Biochemist: The target is a DUF6699 domain-containing protein from Tremellomycetes: MALVPTGAPRDAAITIGPFKPSRPGYGPVLSYLQAAQLPTPLKIHPLLQLRTWDPKPYAKYLTWNTIEHPMFAAIWVDYDDTETVWIKERGQPATSPIVEELNLGHVETGWSIRVRNRMGITCEDVLFAIYDFFASPLYVDELGEMHPRAVRIMEQQYFEKRRMGFFDLMEGYRKSDALLGATYFDGIHNDPESVERLKVKYNYHSSNLLLLRLGNC

The starting nanobody, numbered sequentially along its chain, is: QVQLQESGGGLVQPGSSLRLSCAASGFIFKRDIMAWVRQAPGKGPEWVSSISYGGLMTWYATSVKGRFSISRDNPSKTLYLQMNSLRPEDSAVYYCARVVMSRDKFIVLYRGQGTQVTVSS

Co-folded model of the target and the binder:
Amino acid sequence: MALVPTGAPRDAAITIGPFKPSRPGYGPVLSYLQAAQLPTPLKIHPLLQLRTWDPKPYAKYLTWNTIEHPMFAAIWVDYDDTETVWIKERGQPATSPIVEELNLGHVETGWSIRVRNRMGITCEDVLFAIYDFFASPLYVDELGEMHPRAVRIMEQQYFEKRRMGFFDLMEGYRKSDALLGATYFDGIHNDPESVERLKVKYNYHSSNLLLLRLGNC
Amino acid sequence: QVQLQESGGGLVQPGSSLRLSCAASGFIFKRDIMAWVRQAPGKGPEWVSSISYGGLMTWYATSVKGRFSISRDNPSKTLYLQMNSLRPEDSAVYYCARVVMSRDKFIVLYRGQGTQVTVSS
């Protein structure tokens, strides 16, 4: 089923800030090493940012369950309680400056997701990297690192899905199954204190680390 | 925890209309794509219709397109299916479901107990 949104165009041109990837003169795409030497943290695209608790009028954010194909992600405006499609924003740079490599650290598991695009990472690249990562198999060593209680919960959830009878779940566990239902995109941030704390906690060695927050529905 | 309770089914004649409702609780309703799935006796489950988070986008199976209309009311956490011009082949148990959509298929995360729709003279 190839679905194409046909929603109201009133917010179709929603572009927050300077992210205009279709325009010449966006400046160079920074390599991994160049980005690592920046004096200040990367500025994250507004739609990817961790949602603030006190939104301004017309504040927009991405609403998406990360186990869904990214084409179904939508832009939500809480003030109006309206949904719009994200078409223009898909190709916009995920960060300013534009970079060719990012690492996303998932705060609850410590898993790291690499995002690469030599032409500059876009918002869509970030969504697909997250989607593809969590759709991949949960390997035996990763399962062995889980707390036994979490494994039991995951097994129960897996059985419940099989018992409902609408899909064949023969393929075993996916990484998303280990999230125990906390698969909903809440946003990305790079607060320096949080980044350093998680680098120590999970022994990350990478530069260009952004923190990925996923939540329960 | 998660609960989906369908209602509004019944026995009707061909050409009639019915409106199904589904009351949801135990999750943030507006963060999920919702769907109606049906299953007739002796058949596998059939996807009927899906609706995006805020209702901007709707999708329908070819067999019901033009006759059925899906809607949602996020404040009341309710999903609806308006079924018009009902045919005997629409007879099935109809399930409200939280779903994950892909390019060419869907996965049911959770479904309710269903409501029976029977179309016969």
């Amino acid at each position: 089923m190839a679905l194409v949104p046909t929603g109201a165009p009133r917010d179709a041109a929603i572009t927050i800030g300077p992210f205009k990837p279709s325009r010449p003169g966006y400046g160079p795409v920074l390599s991994y090493l160049q980005a690592a030497q920046l004096p200040t943290p990367l500025k994250i695209h507004p739609l990817l940012q961790l949602r603030t608790w006190d939104p301004k009028p017309y504040a927009k954010y991405l609403t998406w369950n990360t186990i869904e194909h990214p084409m179904f992600a939508a832009i939500w405006v809480d003030y109006d309680d309206t949904e719009t499609v994200w078409i223009k924003e898909r190709g916009q740079p995920a960060t300013s400056p534009i970079v060719e490599e990012l690492n996303l650290g998932h705060v609850e598991t410590g898993w790291s997701i690499r995002v690469r695009n030599r032409m500059g990472i876009t918002c869509e690249d970030v969504l697909f990297a997250i989607y593809d990562f969590f759709a991949s198999p949960l390997y035996v060593d990763e399962l062995g690192e889980m707390h036994p209680r979490a494994v039991r919960i995951m097994e129960q959830q897996y059985f419940e899905k099989r018992r409902m009878g609408f899909f064949d779940l023969m393929e075993g566990y996916r990484k998303s199954d280990a999230l125990l239902g906390a698969t909903y995109f809440d946003g990305i941030h790079n607060d320096p204190e949080s980044v350093e704390r998680l680098k120590v906690k999970y022994n990350y060695h990478s530069s260009n680390l952004l923190l990925l927050r996923l939540g329960n529905c | 925890q998660v609960q989906l309770q369908e209602s509004g089914g019944g026995l009707v004649q061909p050409g009639s209309s019915l409106r199904l409702s589904c009351a949801a609780s135990g999750f943030i309703f507006k963060r999920d794509i919702m769907a109606w799935v049906r299953q007739a006796p002796g058949k596998g489950p059939e996807w009927v219709s899906s609706i995006s988070y805020g209702g901007l986008m709707t999708w329908y199976a070819t067999s019901v397109k033009g006759r059925f209309s899906i809607s949602r009311d996020n404040p009341s956490k309710t999903l609806y299916l308006q079924m018009n011009s009902l045919r005997p082949e629409d007879s099935a148990v109809y399930y409200c479901a939280r779903v994950v959509m892909s390019r060419d298929k869907f996965i049911v995360l959770y479904r309710g107990q269903g409501t029976q729709v029977t179309v016969s003279s």

Structural biologist: All structures and outcomes here are predictions rather than measurements, so real binding may differ.

Biochemist: The first candidate swaps Y to N at position 53, in the binder's CDR2. What happens?

Structural biologist: Y53 rests against target T63 and A74 and hydrogen-bonds to E68. The swap is predicted to destabilize the complex. N53 touches target W76 instead, and binder Y95 loses contact with target F166. Asparagine is probably too short to reach E68. The starting design remains our reference.

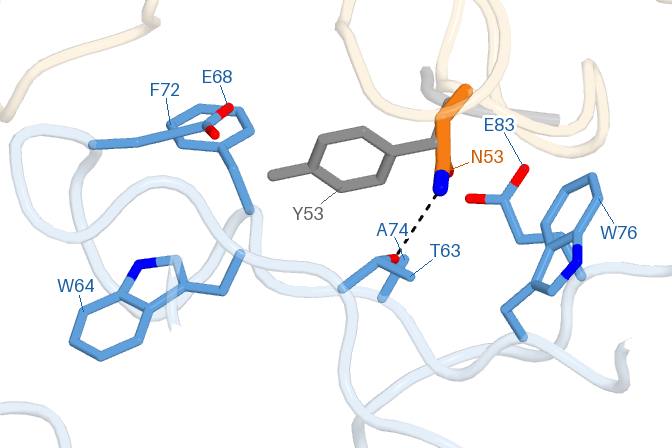
Y to N at position 53, with the old side chain gray, the new one orange, and target residues including T63, E68 and W76 blue. Each close-up shows one of several predicted models, with close polar atoms joined by dashes; the text goes by what most predictions agree on, which may be fewer bonds.

Biochemist: What about I to V at position 28, in CDR1?

Structural biologist: I28 leans on the target's terminal C217. Predicted stability is essentially unchanged, so the reference stays. Valine keeps that contact, suggesting the extra carbon is dispensable, though binder Y110 loses its packing against target M164.

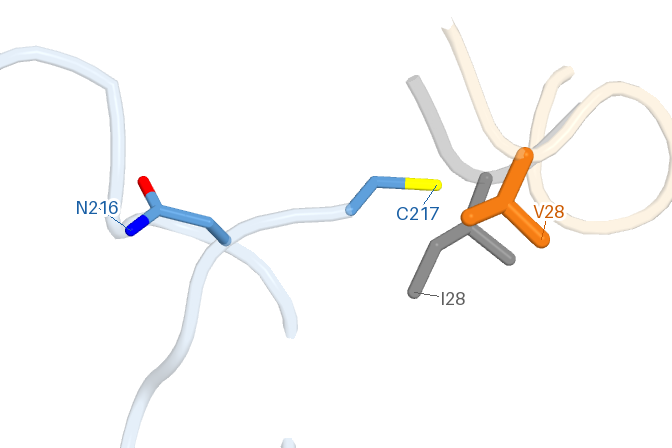
I to V at position 28, beside target N216 and C217.

Biochemist: And W to I at position 59, in CDR2?

Structural biologist: W59 lies against target F72. This swap is predicted to destabilize the complex greatly. No reliable binding arrangement emerges, so new contacts are unknown. Isoleucine may be a poor substitute for the broad aromatic surface.

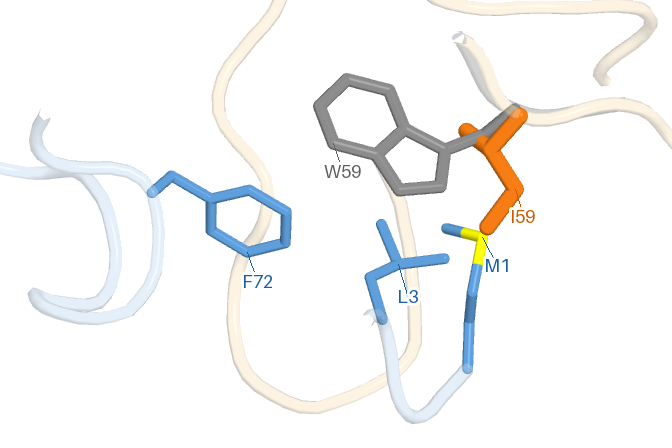
W to I at position 59, overlaid on the reference pose near target F72.

Biochemist: Next come I to S at position 28, Y to T at 53, M to F at 101 and I to V at 107.

Structural biologist: I28 and Y53 have the contacts already described. In CDR3, M101 makes a backbone hydrogen bond with target H69 and touches F72, while I107 grazes target F167. Together, the swaps are predicted to destabilize the complex severely, leaving its geometry uncertain. Threonine may fall short of target E68, but no single swap can be blamed.

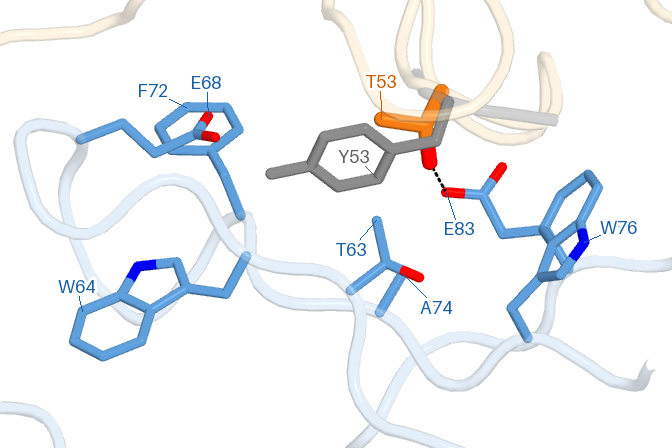
Y to T at position 53, near target T63, E68 and A74.

Biochemist: How about F to R at position 27, R to M at 31, V to Q at 100 and D to P at 104?

Structural biologist: F27 touches target C217, R31 meets target Y184 and forms a salt bridge with D186, and V100 sits against target I67 and E68. D104 has no steady partner. Strong destabilization is predicted, with no dependable placement of the binder. Losing the salt bridge and making nonpolar contacts polar could both contribute.

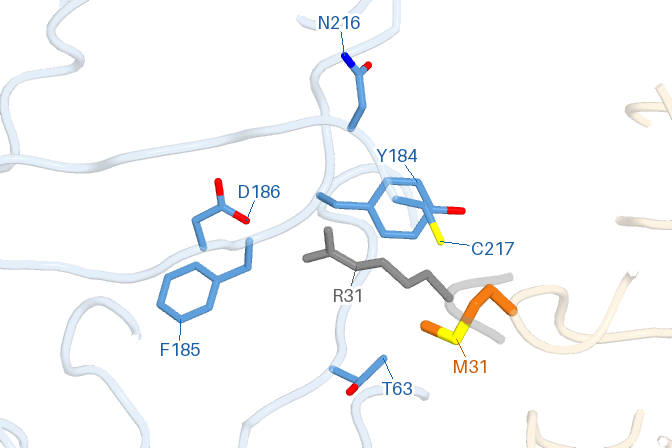
R to M at position 31, near target Y184 and D186.

Biochemist: What does L to Y at position 56 do?

Structural biologist: This CDR2 leucine nestles against target E83 and T84, its backbone hydrogen-bonding to E83. Tyrosine is predicted to destabilize the complex greatly. Its contacts cannot be assigned, but the larger ring may crowd the loop.

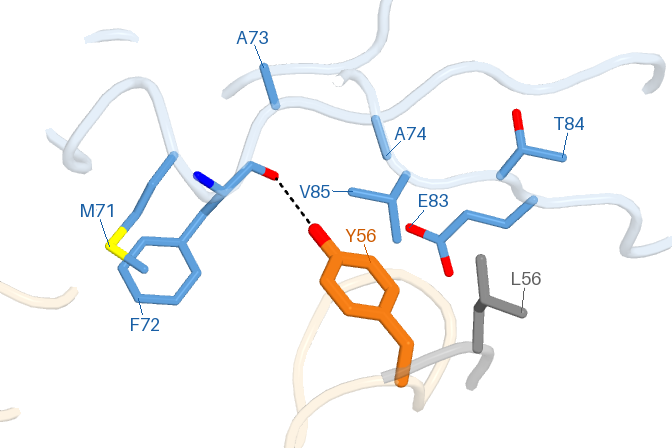
L to Y at position 56, beside target E83, T84 and V85.

Biochemist: And R to N at position 98, at the base of CDR3?

Structural biologist: R98 hydrogen-bonds to target Y184. The prediction is a much less stable complex, without a trustworthy structure. Asparagine can form hydrogen bonds too, but probably lacks the reach.

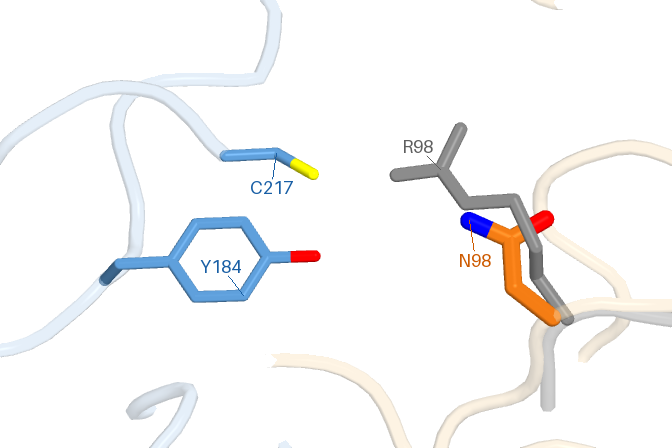
R to N at position 98, near target Y184 and C217.

Biochemist: Suppose we combine D to Y at position 32, M to F at 57, W to L at 59 and M to K at 101.

Structural biologist: D32 touches and hydrogen-bonds to target Y184, and M57 brushes target V85. W59 and M101 both meet target F72, with M101 also bonded to H69. This set is predicted to destabilize the complex sharply, and no clear docking remains. Disturbing the Y184 bond or removing tryptophan might explain it, but the effects cannot be separated.

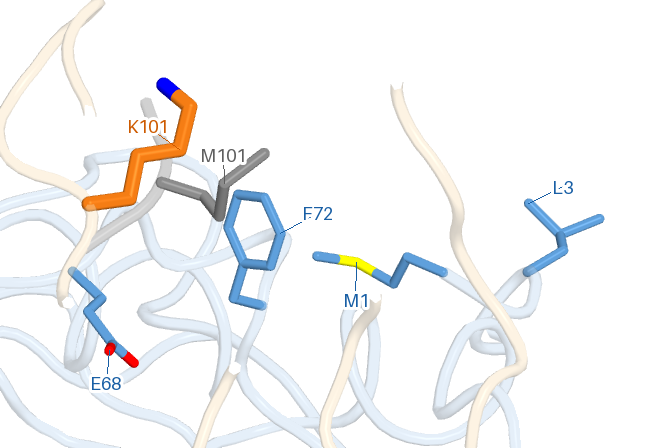
M to K at position 101, near target E68 and F72.

Biochemist: What about L to F at position 109, in CDR3?

Structural biologist: L109 only skims target N65, I67, K161, M164 and Y184. Phenylalanine is predicted to destabilize the complex. It does settle against target K161, so the contacts alone don't explain the loss.

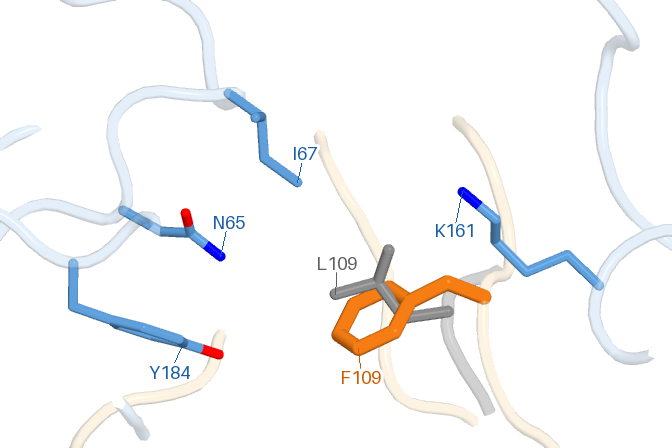
L to F at position 109, among target N65, I67, K161 and Y184.

Biochemist: And G to A at position 54, in CDR2?

Structural biologist: The backbone of G54 hydrogen-bonds to target E83. Adding a methyl group is predicted to destabilize the complex greatly, leaving the binder without a definite position. The turn may need backbone angles or close spacing that glycine best allows.

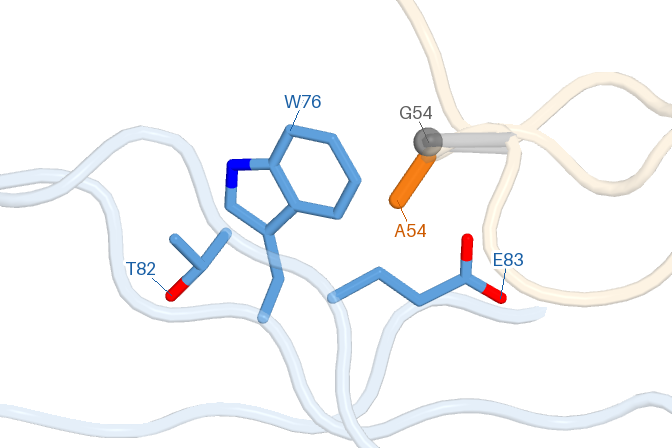
G to A at position 54, overlaid on the reference pose near target W76 and E83.

Biochemist: Next are I to V at position 28, Y to K at 53, S to G at 102 and V to P at 108.

Structural biologist: The reference is still the starting design, where I28 meets target C217 and Y53 meets target T63, E68 and A74. S102 grazes target H69 and F72, and V108 touches target F166. The combination is predicted to stabilize the complex and becomes the reference.

K53 keeps the T63 contact and forms a salt bridge with E68. P108 fits against target M164, F166 and F167, and V28 adds a backbone hydrogen bond with C217. Binder R31 gains target T63, and binder P45 gains target M164 and G165. Meanwhile, binder I33 loosens from E68 and F72, and binder G55 loses its bond to target E83. Charge pairing and broader hydrophobic packing plausibly help, though neither is isolated.

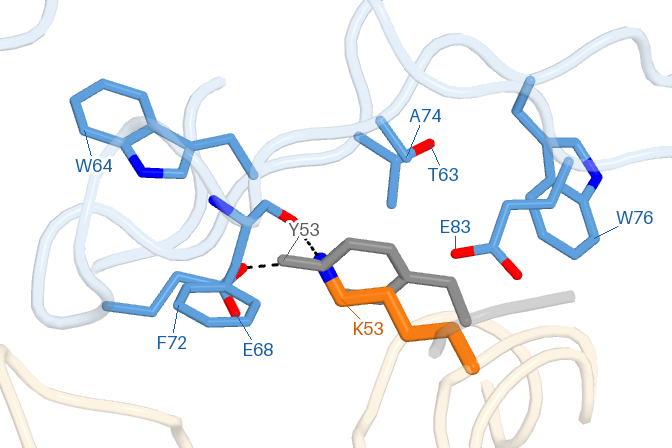
Y to K at position 53, near target T63, E68 and F72.

Biochemist: From that reference, what does Y to G at position 110 do?

Structural biologist: Y110, in CDR3, now makes only glancing contact with target M164. The swap is predicted to leave stability about the same and isn't kept. Glycine also grazes M164, while binder P45 loses target G165. The ring apparently contributes little.

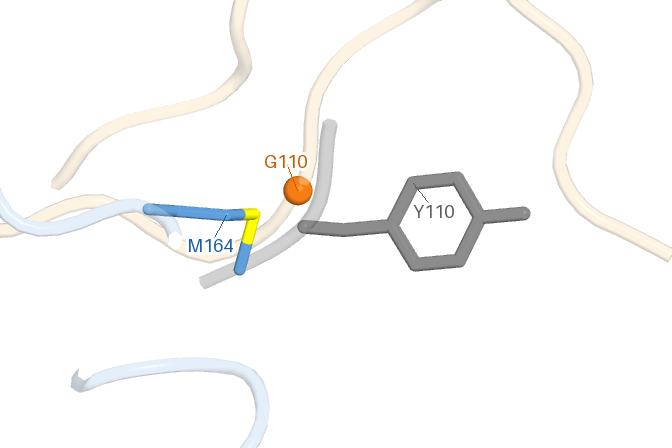
Y to G at position 110, beside target M164.

Biochemist: How about K to N at position 53, R to W at 98, M to N at 101 and R to I at 103?

Structural biologist: K53 pairs with target E68, R98 bonds to target Y184, and M101 and R103 both engage target H69. These swaps are predicted to destabilize the complex heavily, with no credible arrangement to inspect. Removing the salt bridge and the Y184 bond together is a plausible cause.

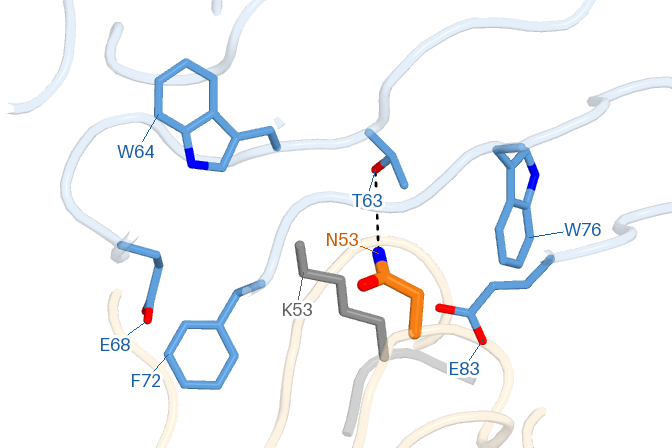
K to N at position 53, near target T63 and E68.

Biochemist: Within CDR3, take M to G at position 101, R to K at 103, I to S at 107 and P to S at 108.

Structural biologist: M101 contacts target H69 and F72, R103 target H69, I107 target F167, and P108 target M164, F166 and F167. A large destabilization is predicted, and the new contacts are unresolved. The set probably strips away too much nonpolar surface and may make the loop floppier.

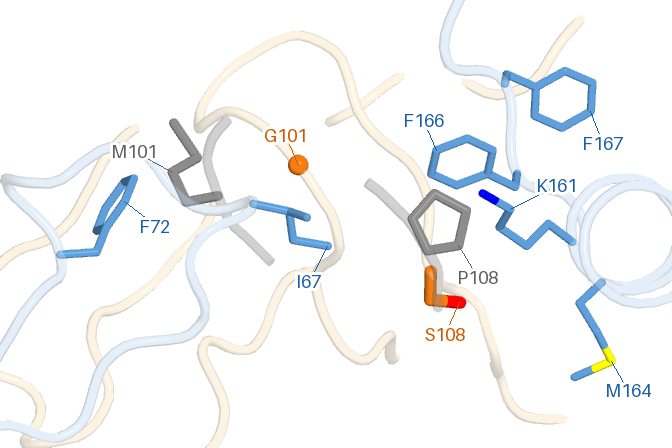
P to S at position 108 and M to G at 101, with target F72, M164, F166 and F167.

Biochemist: What of F to Y at position 27, D to M at 32, K to F at 53 and L to Y at 109?

Structural biologist: F27 touches target C217, D32 bonds to target Y184, K53 pairs with target E68, and L109 has only light contacts. This candidate is predicted to destabilize the complex greatly and yields no settled structure. Neither methionine nor phenylalanine can reproduce those polar bonds, which may be part of the reason.

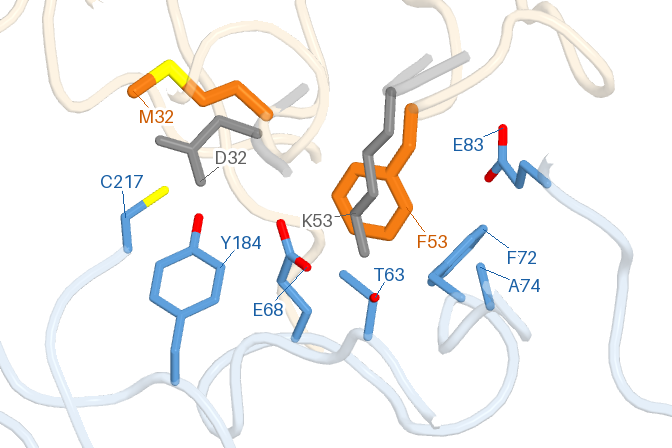
K to F at position 53 and D to M at 32, with target T63, E68 and Y184.

Biochemist: And V to L at position 28, I to L at 33, K to D at 53 and L to G at 109?

Structural biologist: V28 holds target C217, I33 brushes target E68, K53 pairs with that glutamate, and L109 skims the surface. Predicted stability falls steeply, and the binder cannot be placed reliably. Aspartate may repel E68, although the other swaps could matter too.

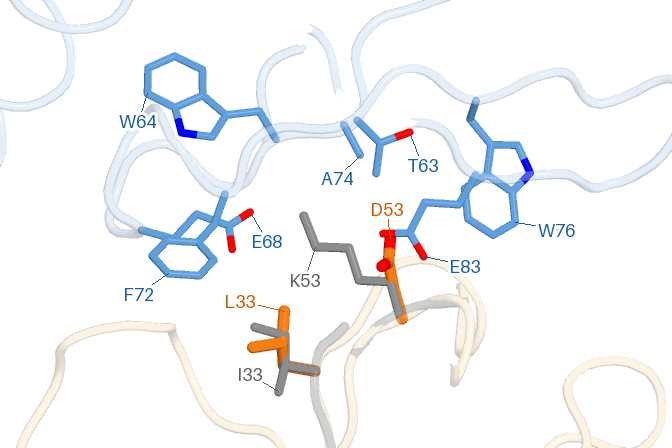
K to D at position 53 and I to L at 33, overlaid on the reference pose near target E68 and F72.

Biochemist: What happens with I to M at position 33, in CDR1?

Structural biologist: I33 has just that faint contact with target E68. Methionine is predicted to stabilize the complex and joins the reference. It lightly touches target E68 and F72. Binder W59 now packs against F72 and P108 gains target G165, while binder P45 loses target M164. With so little direct contact, the flexible, unbranched chain may act by letting its neighbors settle.

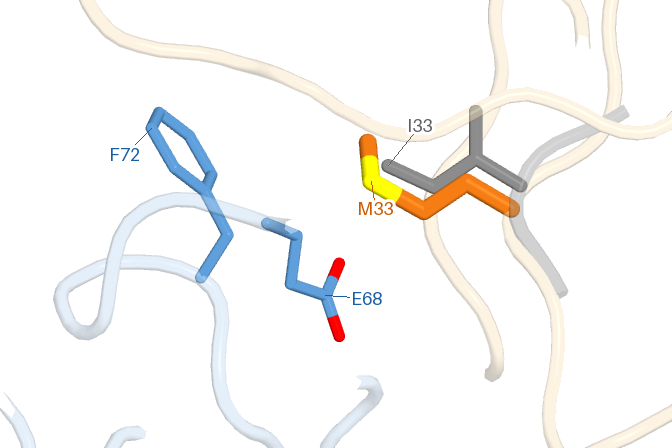
I to M at position 33, beside target E68 and F72.

Biochemist: And M to K at position 101, on its own?

Structural biologist: M101 bonds backbone to backbone with target H69 and rests on F72. The swap is predicted to stabilize the complex, so it is carried forward. Lysine keeps both interactions, presumably laying its hydrocarbon stem against F72, while binder W59 loses its F72 contact. These contacts don't explain the gain. The same swap appeared in a strongly destabilizing set earlier, which shows how little a group reveals about each member.

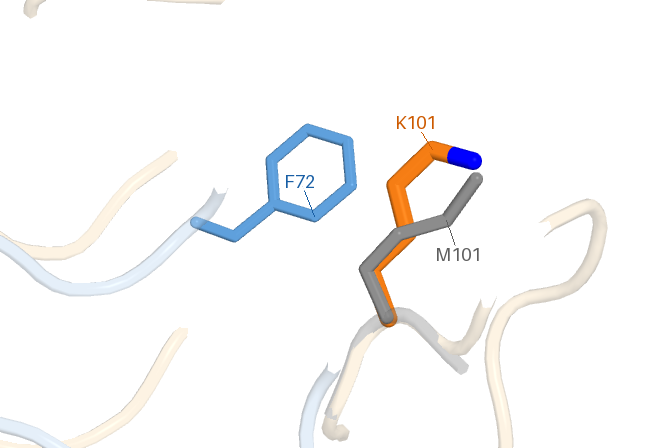
M to K at position 101, beside target F72.

Biochemist: Which design comes out best overall?

Structural biologist: That candidate, whose complex is predicted to be far more stable than the starting one. It carries V28, M33, K53, K101, G102 and P108: QVQLQESGGGLVQPGSSLRLSCAASGFVFKRDMMAWVRQAPGKGPEWVSSISKGGLMTWYATSVKGRFSISRDNPSKTLYLQMNSLRPEDSAVYYCARVVKGRDKFIPLYRGQGTQVTVSS

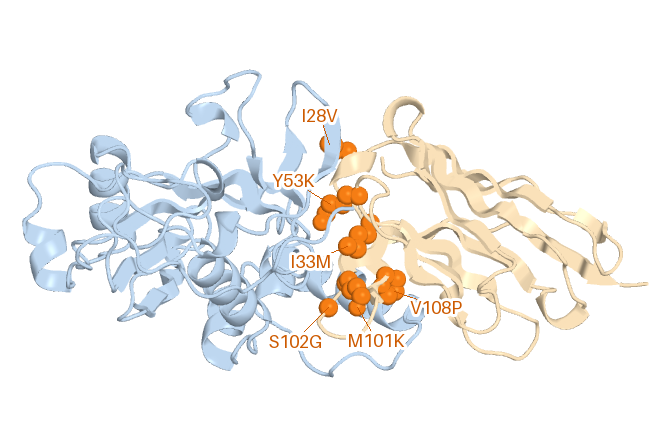
The whole final complex, with the target pale blue, the binder pale orange and side chains that differ from the start as orange spheres.

Biochemist: So what does this target want from a binder?

Structural biologist: The predictions favor polar anchors combined with hydrophobic packing. In CDR2, that means a long, positive side chain at 53 facing target E68, and a compact S52, G54 and G55 turn bonding to target E83. Binder D32 and R98 supply hydrogen bonds to target Y184, while nonpolar F27 and V28 cover target C217.

Long, flexible side chains at binder 33 and 101 suit target F72, with the backbone of 101 bonded to target H69. Binder P108, favored as part of a group, sits on the target's M164 to F166 patch, helped by framework V37 and W47.

The predictions argue against shortening binder 53 or 98 to asparagine, enlarging G54, putting aromatic rings at 56 or 109, or trading W59 for isoleucine, even though its F72 contact comes and goes. An acidic residue at 53 also looks unfavorable, though that evidence comes only from combined swaps.